Fitting a nanobody to holo-[acyl-carrier-protein] synthase

How does a binder cover a surface that is part greasy side chains and part bare backbone? This site on holo-[acyl-carrier-protein] synthase from Myxococcia sets helices bearing phenylalanine, leucine and methionine, interspersed with charged residues, beside a glycine-rich loop. Burying nonpolar groups is generally favorable, but any polar group buried with them needs a partner to replace the water it loses.

The target sequence is: MRGIGTDIVDVRRLSRSMRRQASFVEMVFSENERRFCDAQPRPDRHYAARFAAKEAFLKALGMGVFGGVALREIEVVREPGGASLLRLGPTAAAALRQAGGDHPLLSLSHQREMALAFVVVP

The starting nanobody sequence is: QVQLQESGGGLVQPGGSLRLSCAASGSISSDSQVGWYRQAPGKQREPVAISDGAGRPGYAEPVKGRFTISRDNAQNKVYLQMNSLKPEDTAVYYCWLLDFSSFSLSWGQGTQVTVSS

In silico complex, binder last:
Amino acid sequence: MRGIGTDIVDVRRLSRSMRRQASFVEMVFSENERRFCDAQPRPDRHYAARFAAKEAFLKALGMGVFGGVALREIEVVREPGGASLLRLGPTAAAALRQAGGDHPLLSLSHQREMALAFVVVP
Amino acid sequence: QVQLQESGGGLVQPGGSLRLSCAASGSISSDSQVGWYRQAPGKQREPVAISDGAGRPGYAEPVKGRFTISRDNAQNKVYLQMNSLKPEDTAVYYCWLLDFSSFSLSWGQGTQVTVSS
Repeated sequence: MRGIGTDIVDVRRLSRSMRRQASFVEMVFSENERRFCDAQPRPDRHYAARFAAKEAFLKALGMGVFGGVALREIEVVREPGGASLLRLGPTAAAALRQAGGDHPLLSLSHQREMALAFVVVP
Repeated sequence: QVQLQESGGGLVQPGGSLRLSCAASGSISSDSQVGWYRQAPGKQREPVAISDGAGRPGYAEPVKGRFTISRDNAQNKVYLQMNSLKPEDTAVYYCWLLDFSSFSLSWGQGTQVTVSS
């Protein structure tokens, strides 16, 4: 196991920042992520979970691998059947390989106005 | 929300160097990413360099080995040292700061870099 990371995100605080700045949303979230989240009854919960996932992934790599990874490259994807997975852009994938890691594992949860992500890099 | 102001742009010959500076109006916390984007005429804005809270850098492929990002959290400054400049580096360069603790993204107003003989 190469690393483990967790993160908890306050949904309301993230939602306020997203409302203030469209550029924040575009910089942090991929087009696919935005499309999925905006289609949900509570978009802000899904955005918060994805932000937490990106942070958890970077923490799992120790941030010391290549801390310059753009957050939108760390993409949360919903599979048929409801599973959530991480899909990595080129810079994020290179950082994973440099750390000696493979196929990150992701678990998401939320309760009330809190979203949590847990990432394992085997 | 932190305000950012770039400086250090200008006209330079191919092969020359420039150092861009970005002054922040408030603290740059260790729980943040800072970086530079650029936008050439008629093109979309593209990433150039990123520095994490520990000062670890990441670079876009076109600038690797030529550009160096650094940050001075104590003085609230971010720098981009640009060496071996090429005409294709001509763009408006924007400083940005993303603070994870507040979910805040700040952009500077941009500074023009022109590489021409």

Residues are numbered sequentially along each chain, without an antibody scheme, and belong to the binder unless assigned to the target. Every structure and binding effect here comes from computation rather than experiment.

At the start, CDR3 lies against the target's helices, with F103 among several nonpolar side chains and framework residues Y37 and W107 alongside. Q33 in CDR1 and I50, D52 and R56 in CDR2 meet the glycine-rich stretch. Each step mutates the template, meaning the best design so far.

Step 1. Does the variant with D31->N and G53->F bind more tightly or more loosely than the starting template?

Prediction: More tightly, and both mutations carry forward. In CDR1, D31 has no steady contact, whereas N31 grazes target E55. Position 53 in CDR2 makes no lasting contact either way. Removing a negative charge near a glutamate may help, but the two contributions cannot be separated.

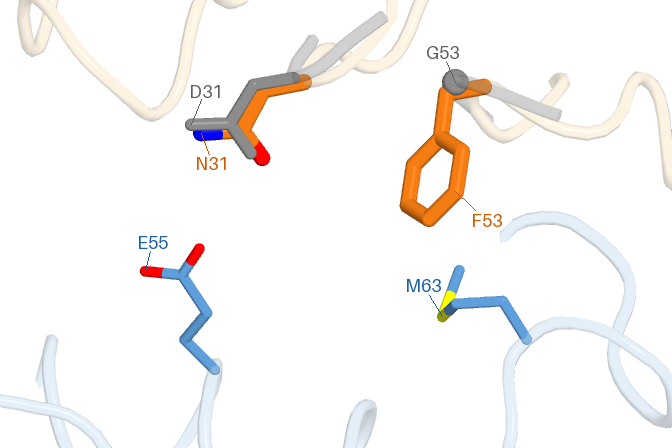
D31->N and G53->F with target E55 and M63, showing old side chains in gray, new ones in orange and target residues in blue. In every panel, a dashed line is a polar contact in that particular model; the text goes by what most predictions agree on, which may be fewer bonds.

Step 2. Would you expect F53->W with F100->L to destabilize the complex?

Prediction: No, stability likely stays about the same, and the template is kept. Position 53 still has no steady partner. In CDR3, F100 rests against target E55 and L71, while leucine keeps only the first contact. A smaller nonpolar side chain seems tolerable here.

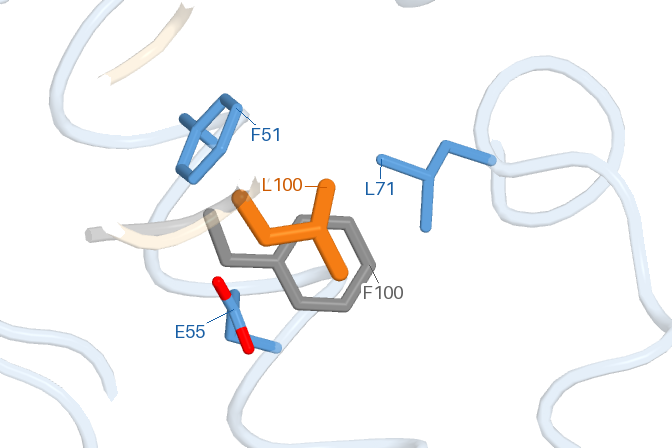
F100->L with target F51, E55 and L71.

Step 3. Do Q33->F and S51->Y weaken binding?

Prediction: Yes, greatly. Q33 hydrogen bonds to the backbone of target V69, which a phenylalanine side chain cannot do, while S51 in CDR2 has no steady contact. The variant cannot be placed reliably on the target, so its contacts are unknown and either bulky ring could be responsible.

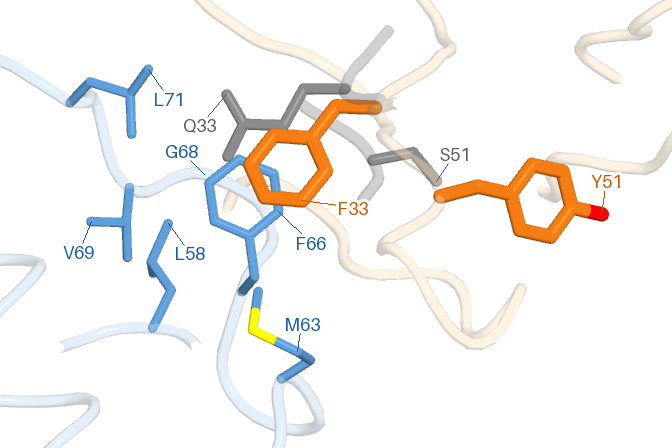
Q33->F and S51->Y with target F66, G68, V69 and L71.

Step 4. Do I50->L and G58->N compromise binding relative to the template?

Prediction: Yes, severely. L50 retains isoleucine's contacts with target G68 and A70 and adds target V69. G58, also in CDR2, only brushes target G68, whereas asparagine hydrogen bonds to that residue's backbone and presses against it and target T91. These added contacts do not explain the loss.

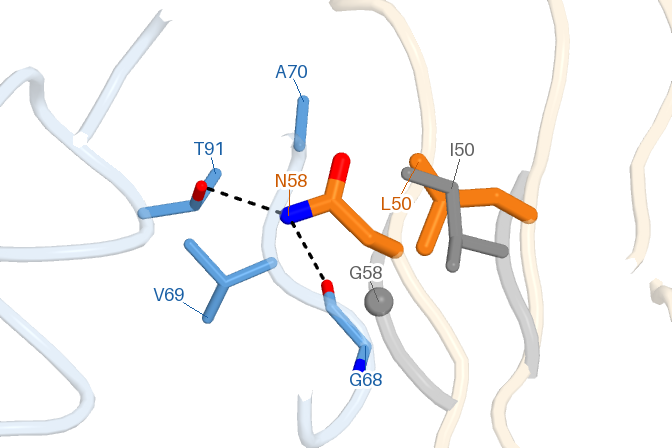
I50->L and G58->N with target G68, V69, A70 and T91.

Step 5. With I50->H and P57->N, is binding tighter or looser?

Prediction: Much looser. Histidine trades isoleucine's contacts for target F66 and G67, hydrogen bonding to the latter's backbone. N57 loses proline's light touch on target G67 and G68, and Q33 loses its bond to target V69. The pair may disturb how the binder seats against this loop.

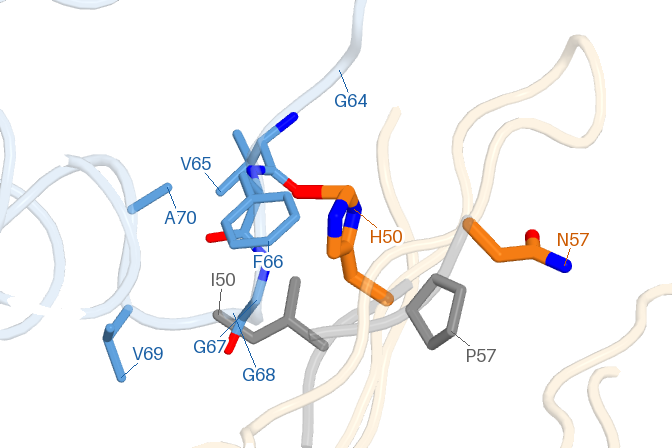
I50->H and P57->N with target residues G64 through A70.

Step 6. Would you expect Q33->F with D52->Q to destabilize the complex?

Prediction: Yes, it is likely strongly destabilized. In the template, D52 skims target M63, F66, G67 and G68; for the variant, no dependable arrangement emerges. As in step 3, the hydrogen-bonding amide of Q33 is gone, which makes Q33->F a suspect, although neither step isolates it.

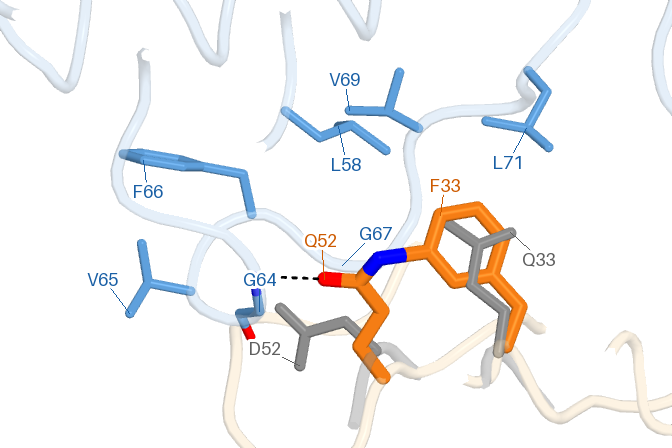
D52->Q and Q33->F with target F66, G67, V69 and L71.

Step 7. Does Q33->M weaken binding?

Prediction: Yes, it does. Methionine is about as long as glutamine but exchanges the bond to target V69 for nonpolar contact with target L71. Elsewhere, F53 reaches target L58, and R56 switches its hydrogen bonding from the backbone of target M63 to that of target L58 and G62. These gains apparently cannot replace the amide.

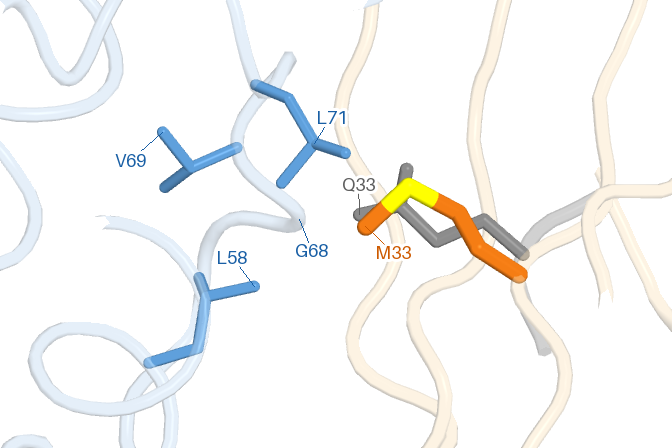
Q33->M with target L58, G68, V69 and L71.

Step 8. Does G58->T compromise binding relative to the template?

Prediction: Yes, badly, and no reliable binding geometry is found. Glycine, with no side chain, just touches target G68. A branched threonine may crowd the target's loop or disfavor a backbone shape that glycine allows.

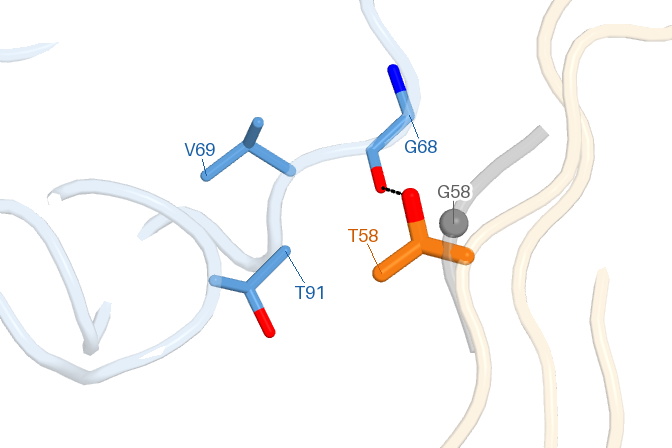
G58->T with target G68, V69 and T91.

Step 9. Can you tell whether N31->Y with I50->Y tightens or loosens binding?

Prediction: It loosens it. Y31 extends asparagine's faint contact with target E55 to target D7, K59 and V65, all just as faint. Y50 lies on target G68 and A70 as isoleucine does. The larger rings add no firm partner, and the contacts leave the decline unexplained.

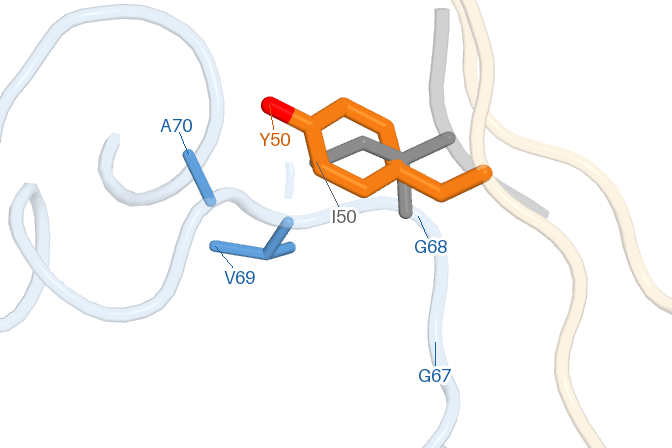
I50->Y with target G67, G68, V69 and A70.

Step 10. Would you expect W96->I with F100->P to destabilize the complex?

Prediction: Yes, likely by a wide margin. CDR3 gives up one ring that covers target M27 and another that meets target E55 and L71, and proline may also distort its backbone. The variant's placement is too uncertain to describe, and neither mutation can be singled out.

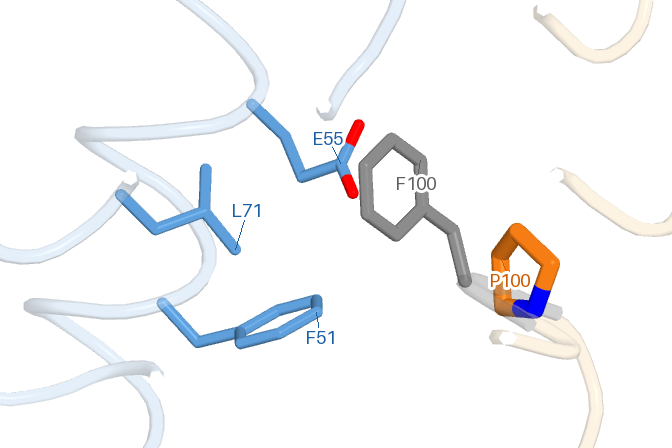
F100->P with target F51, E55 and L71.

Step 11. Does D52->S weaken binding?

Prediction: No, it strengthens it, and S52 joins the template. Where aspartate only skims the surface, serine settles against target F66 and G67 and hydrogen bonds to the latter's backbone, although R56 loses its bond to target M63. A small, neutral hydroxyl probably suits this close approach better than a carboxylate, which is costly to strip of water.

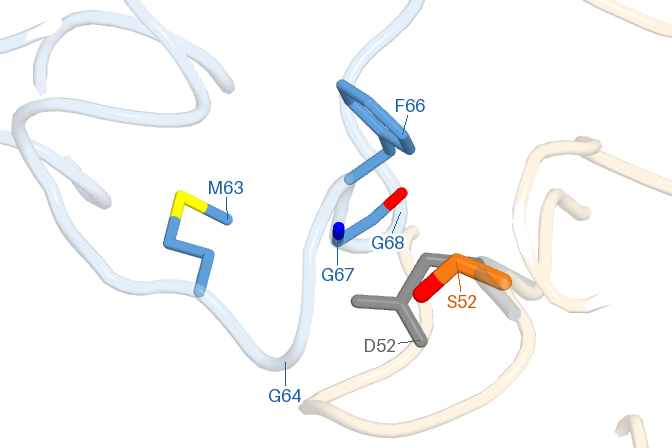
D52->S with target M63, G64, F66, G67 and G68.

Step 12. Do Q33->M and F103->I compromise binding relative to the new template?

Prediction: Yes, they do. Q33 now bonds to the backbones of both target G67 and V69, and methionine replaces those bonds with packing against target L71. I103 keeps most of phenylalanine's neighbors but loses target V9. Meanwhile, W107 gains packing against target S23, and S102 loses its backbone bond to target S17. Step 7 casts suspicion on the methionine.

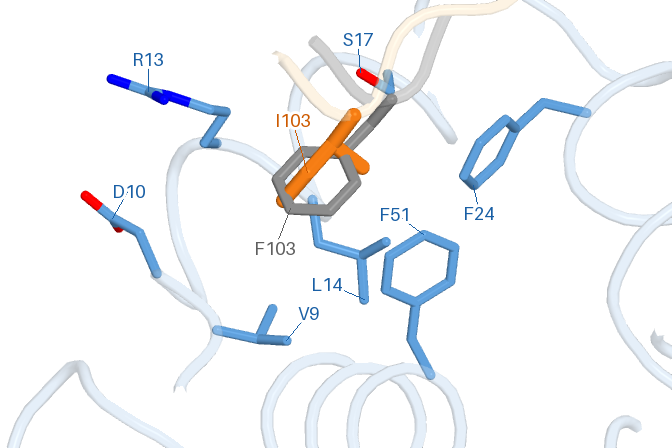
F103->I with target V9, R13, L14, S17, F24 and F51.

Step 13. Does F103->I alone make binding tighter or looser?

Prediction: Neither; it binds about as well, so the template stays. Isoleucine misses target V9 but still meets target R13, L14, F24 and F51 and keeps the backbone bond to target S17. N31 gains a hydrogen bond to target E55, while S102 loses its bond to target S17 and L105 its packing against target S23. This pocket seems to accept nonpolar bulk without a ring, which further implicates Q33->M in step 12.

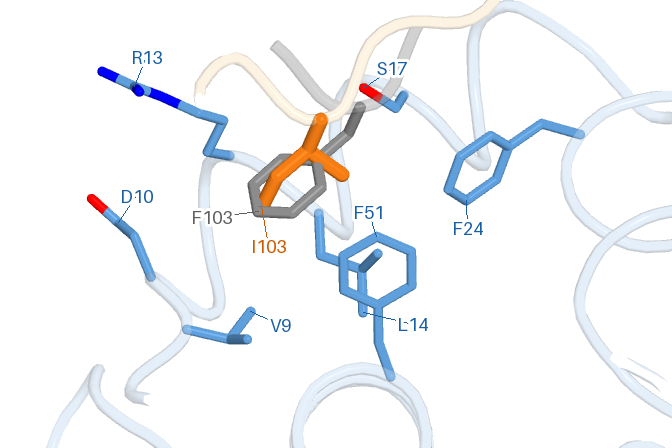
F103->I with target V9, D10, R13, L14, S17, F24 and F51.

Step 14. Would you expect G58->A with S104->T to destabilize the complex?

Prediction: Yes, it is likely destabilized. Alanine turns glycine's light touch into packing against target G68 and T91, while S52 loses its packing against target G67. Position 104 in CDR3 grazes target Q21 and F24 either way. Even a methyl group at 58 may displace CDR2, though T104 could contribute.

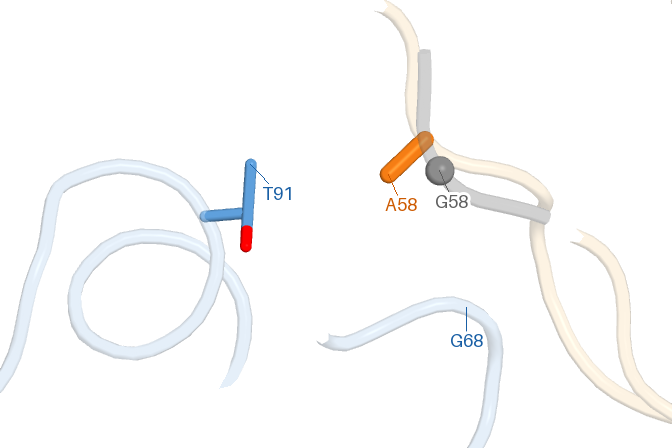
G58->A with target G68 and T91.

Step 15. Does Q33->M alone weaken binding now that S52 is present?

Prediction: Yes, sharply. The bonds to target G67 and V69 give way to glancing contacts, and S52 no longer sits snugly on target G67. Glutamine may help hold this region in register. The contacts do not settle why the loss is larger than in step 12.

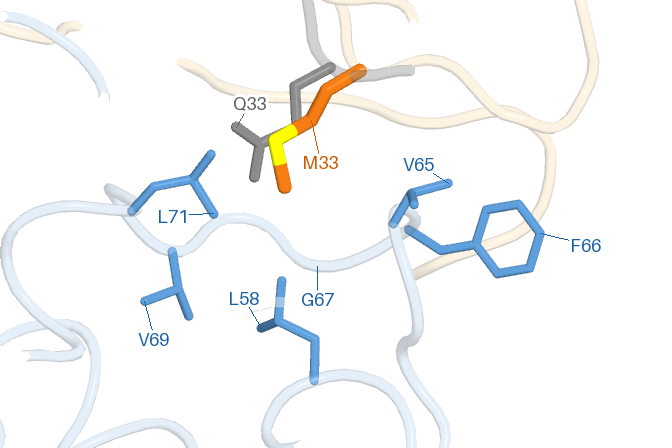
Q33->M with target L58, V65, F66, G67, V69 and L71.

Step 16. Does L105->A compromise binding relative to the template?

Prediction: Yes, heavily. This CDR3 leucine spans target S23, F24 and M27, of which alanine reaches only the phenylalanine. The backbone bond to target Q21 survives, and Q33 gains contact with target F66, so the likely cost is lost nonpolar coverage of the helix.

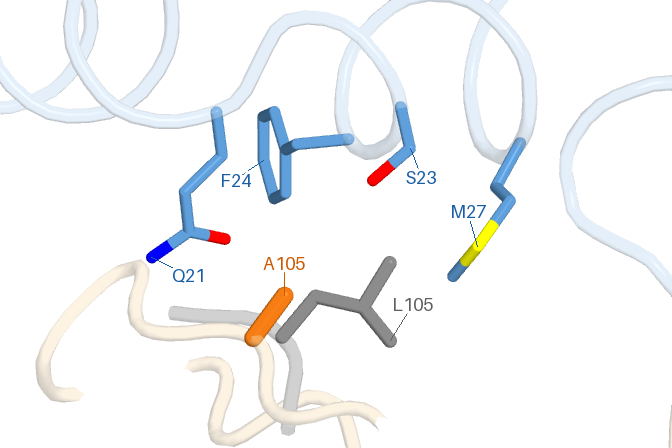
L105->A with target Q21, S23, F24 and M27.

Step 17. Does the W96->Q variant hold the target more tightly or more loosely?

Prediction: Far more loosely. Tryptophan lies against target M27, which glutamine hardly reaches. W107 also loses its hydrogen bond to target S23, and S52 its packing against target G67. The broad ring probably both shields the methionine and braces the wider interface.

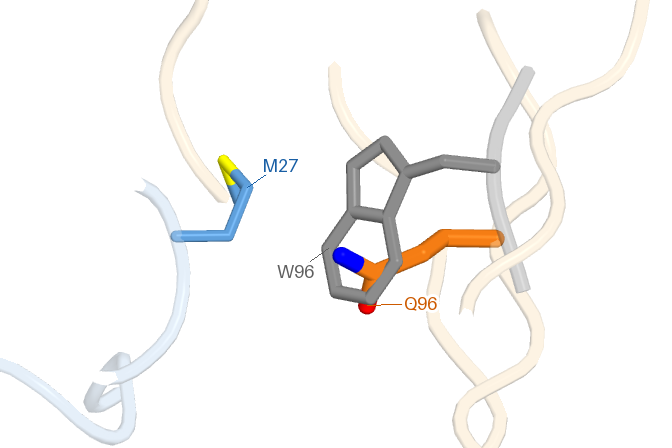
W96->Q with target M27.

Step 18. Would you expect R56->P with F100->L to destabilize the complex?

Prediction: No, it is likely stabilized, and both mutations enter the template. R56 has a backbone bond to target G68 and a hydrogen bond to target Q98, whereas proline merely brushes target G64 and G68. F100 by now rests against target F51, E55, F66 and L71, while leucine touches that region only lightly. These thinner contacts do not explain the gain. Proline may stiffen CDR2 in a useful shape, but neither mutation is tested alone.

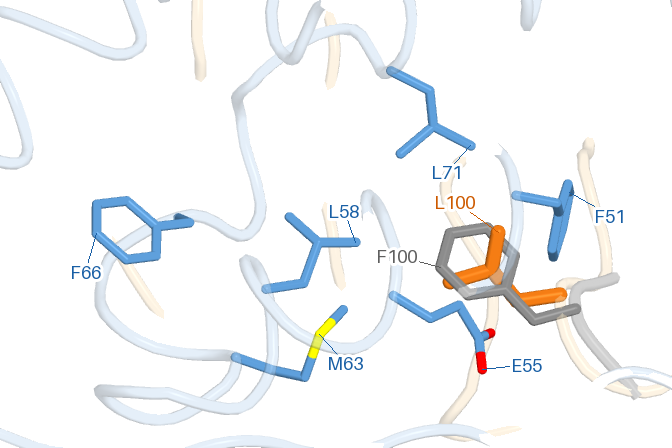
F100->L with target F51, E55, L58, M63, F66 and L71.

The best design is that of step 18, carrying D31->N, D52->S, G53->F, R56->P and F100->L. It is predicted to bind far better than the start, and its interface is modelled with confidence.

Its sequence is: QVQLQESGGGLVQPGGSLRLSCAASGSISSNSQVGWYRQAPGKQREPVAISSFAGPPGYAEPVKGRFTISRDNAQNKVYLQMNSLKPEDTAVYYCWLLDLSSFSLSWGQGTQVTVSS

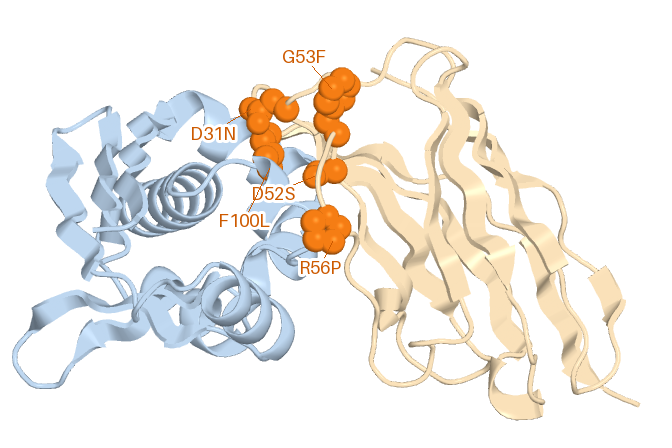
The final complex, with the target pale blue, the binder pale orange and side chains that differ from the start as orange spheres.

Against the target's helices, the predictions favor substantial nonpolar side chains. W96 and L105 cover target M27 together with Y37 and W107, and replacing them with glutamine and alanine, respectively, is very costly. L98 bridges target F24 and L71, while position 103 accepts phenylalanine or isoleucine. Backbone hydrogen bonds from 101, 103 and 105 tie CDR3 to target R13, S17 and Q21.

Along the target's glycine-rich loop, the predictions favor a close polar fit: glutamine at 33 to bond with the backbone, a small neutral serine at 52, and glycine at 58. Isoleucine is the safest choice at 50, although its replacements are tried only in pairs. N31 with F53, and P56 with L100, are likewise supported only as pairs. The changes to avoid are a nonpolar residue at 33, added bulk at 58, and thinner cover over target M27.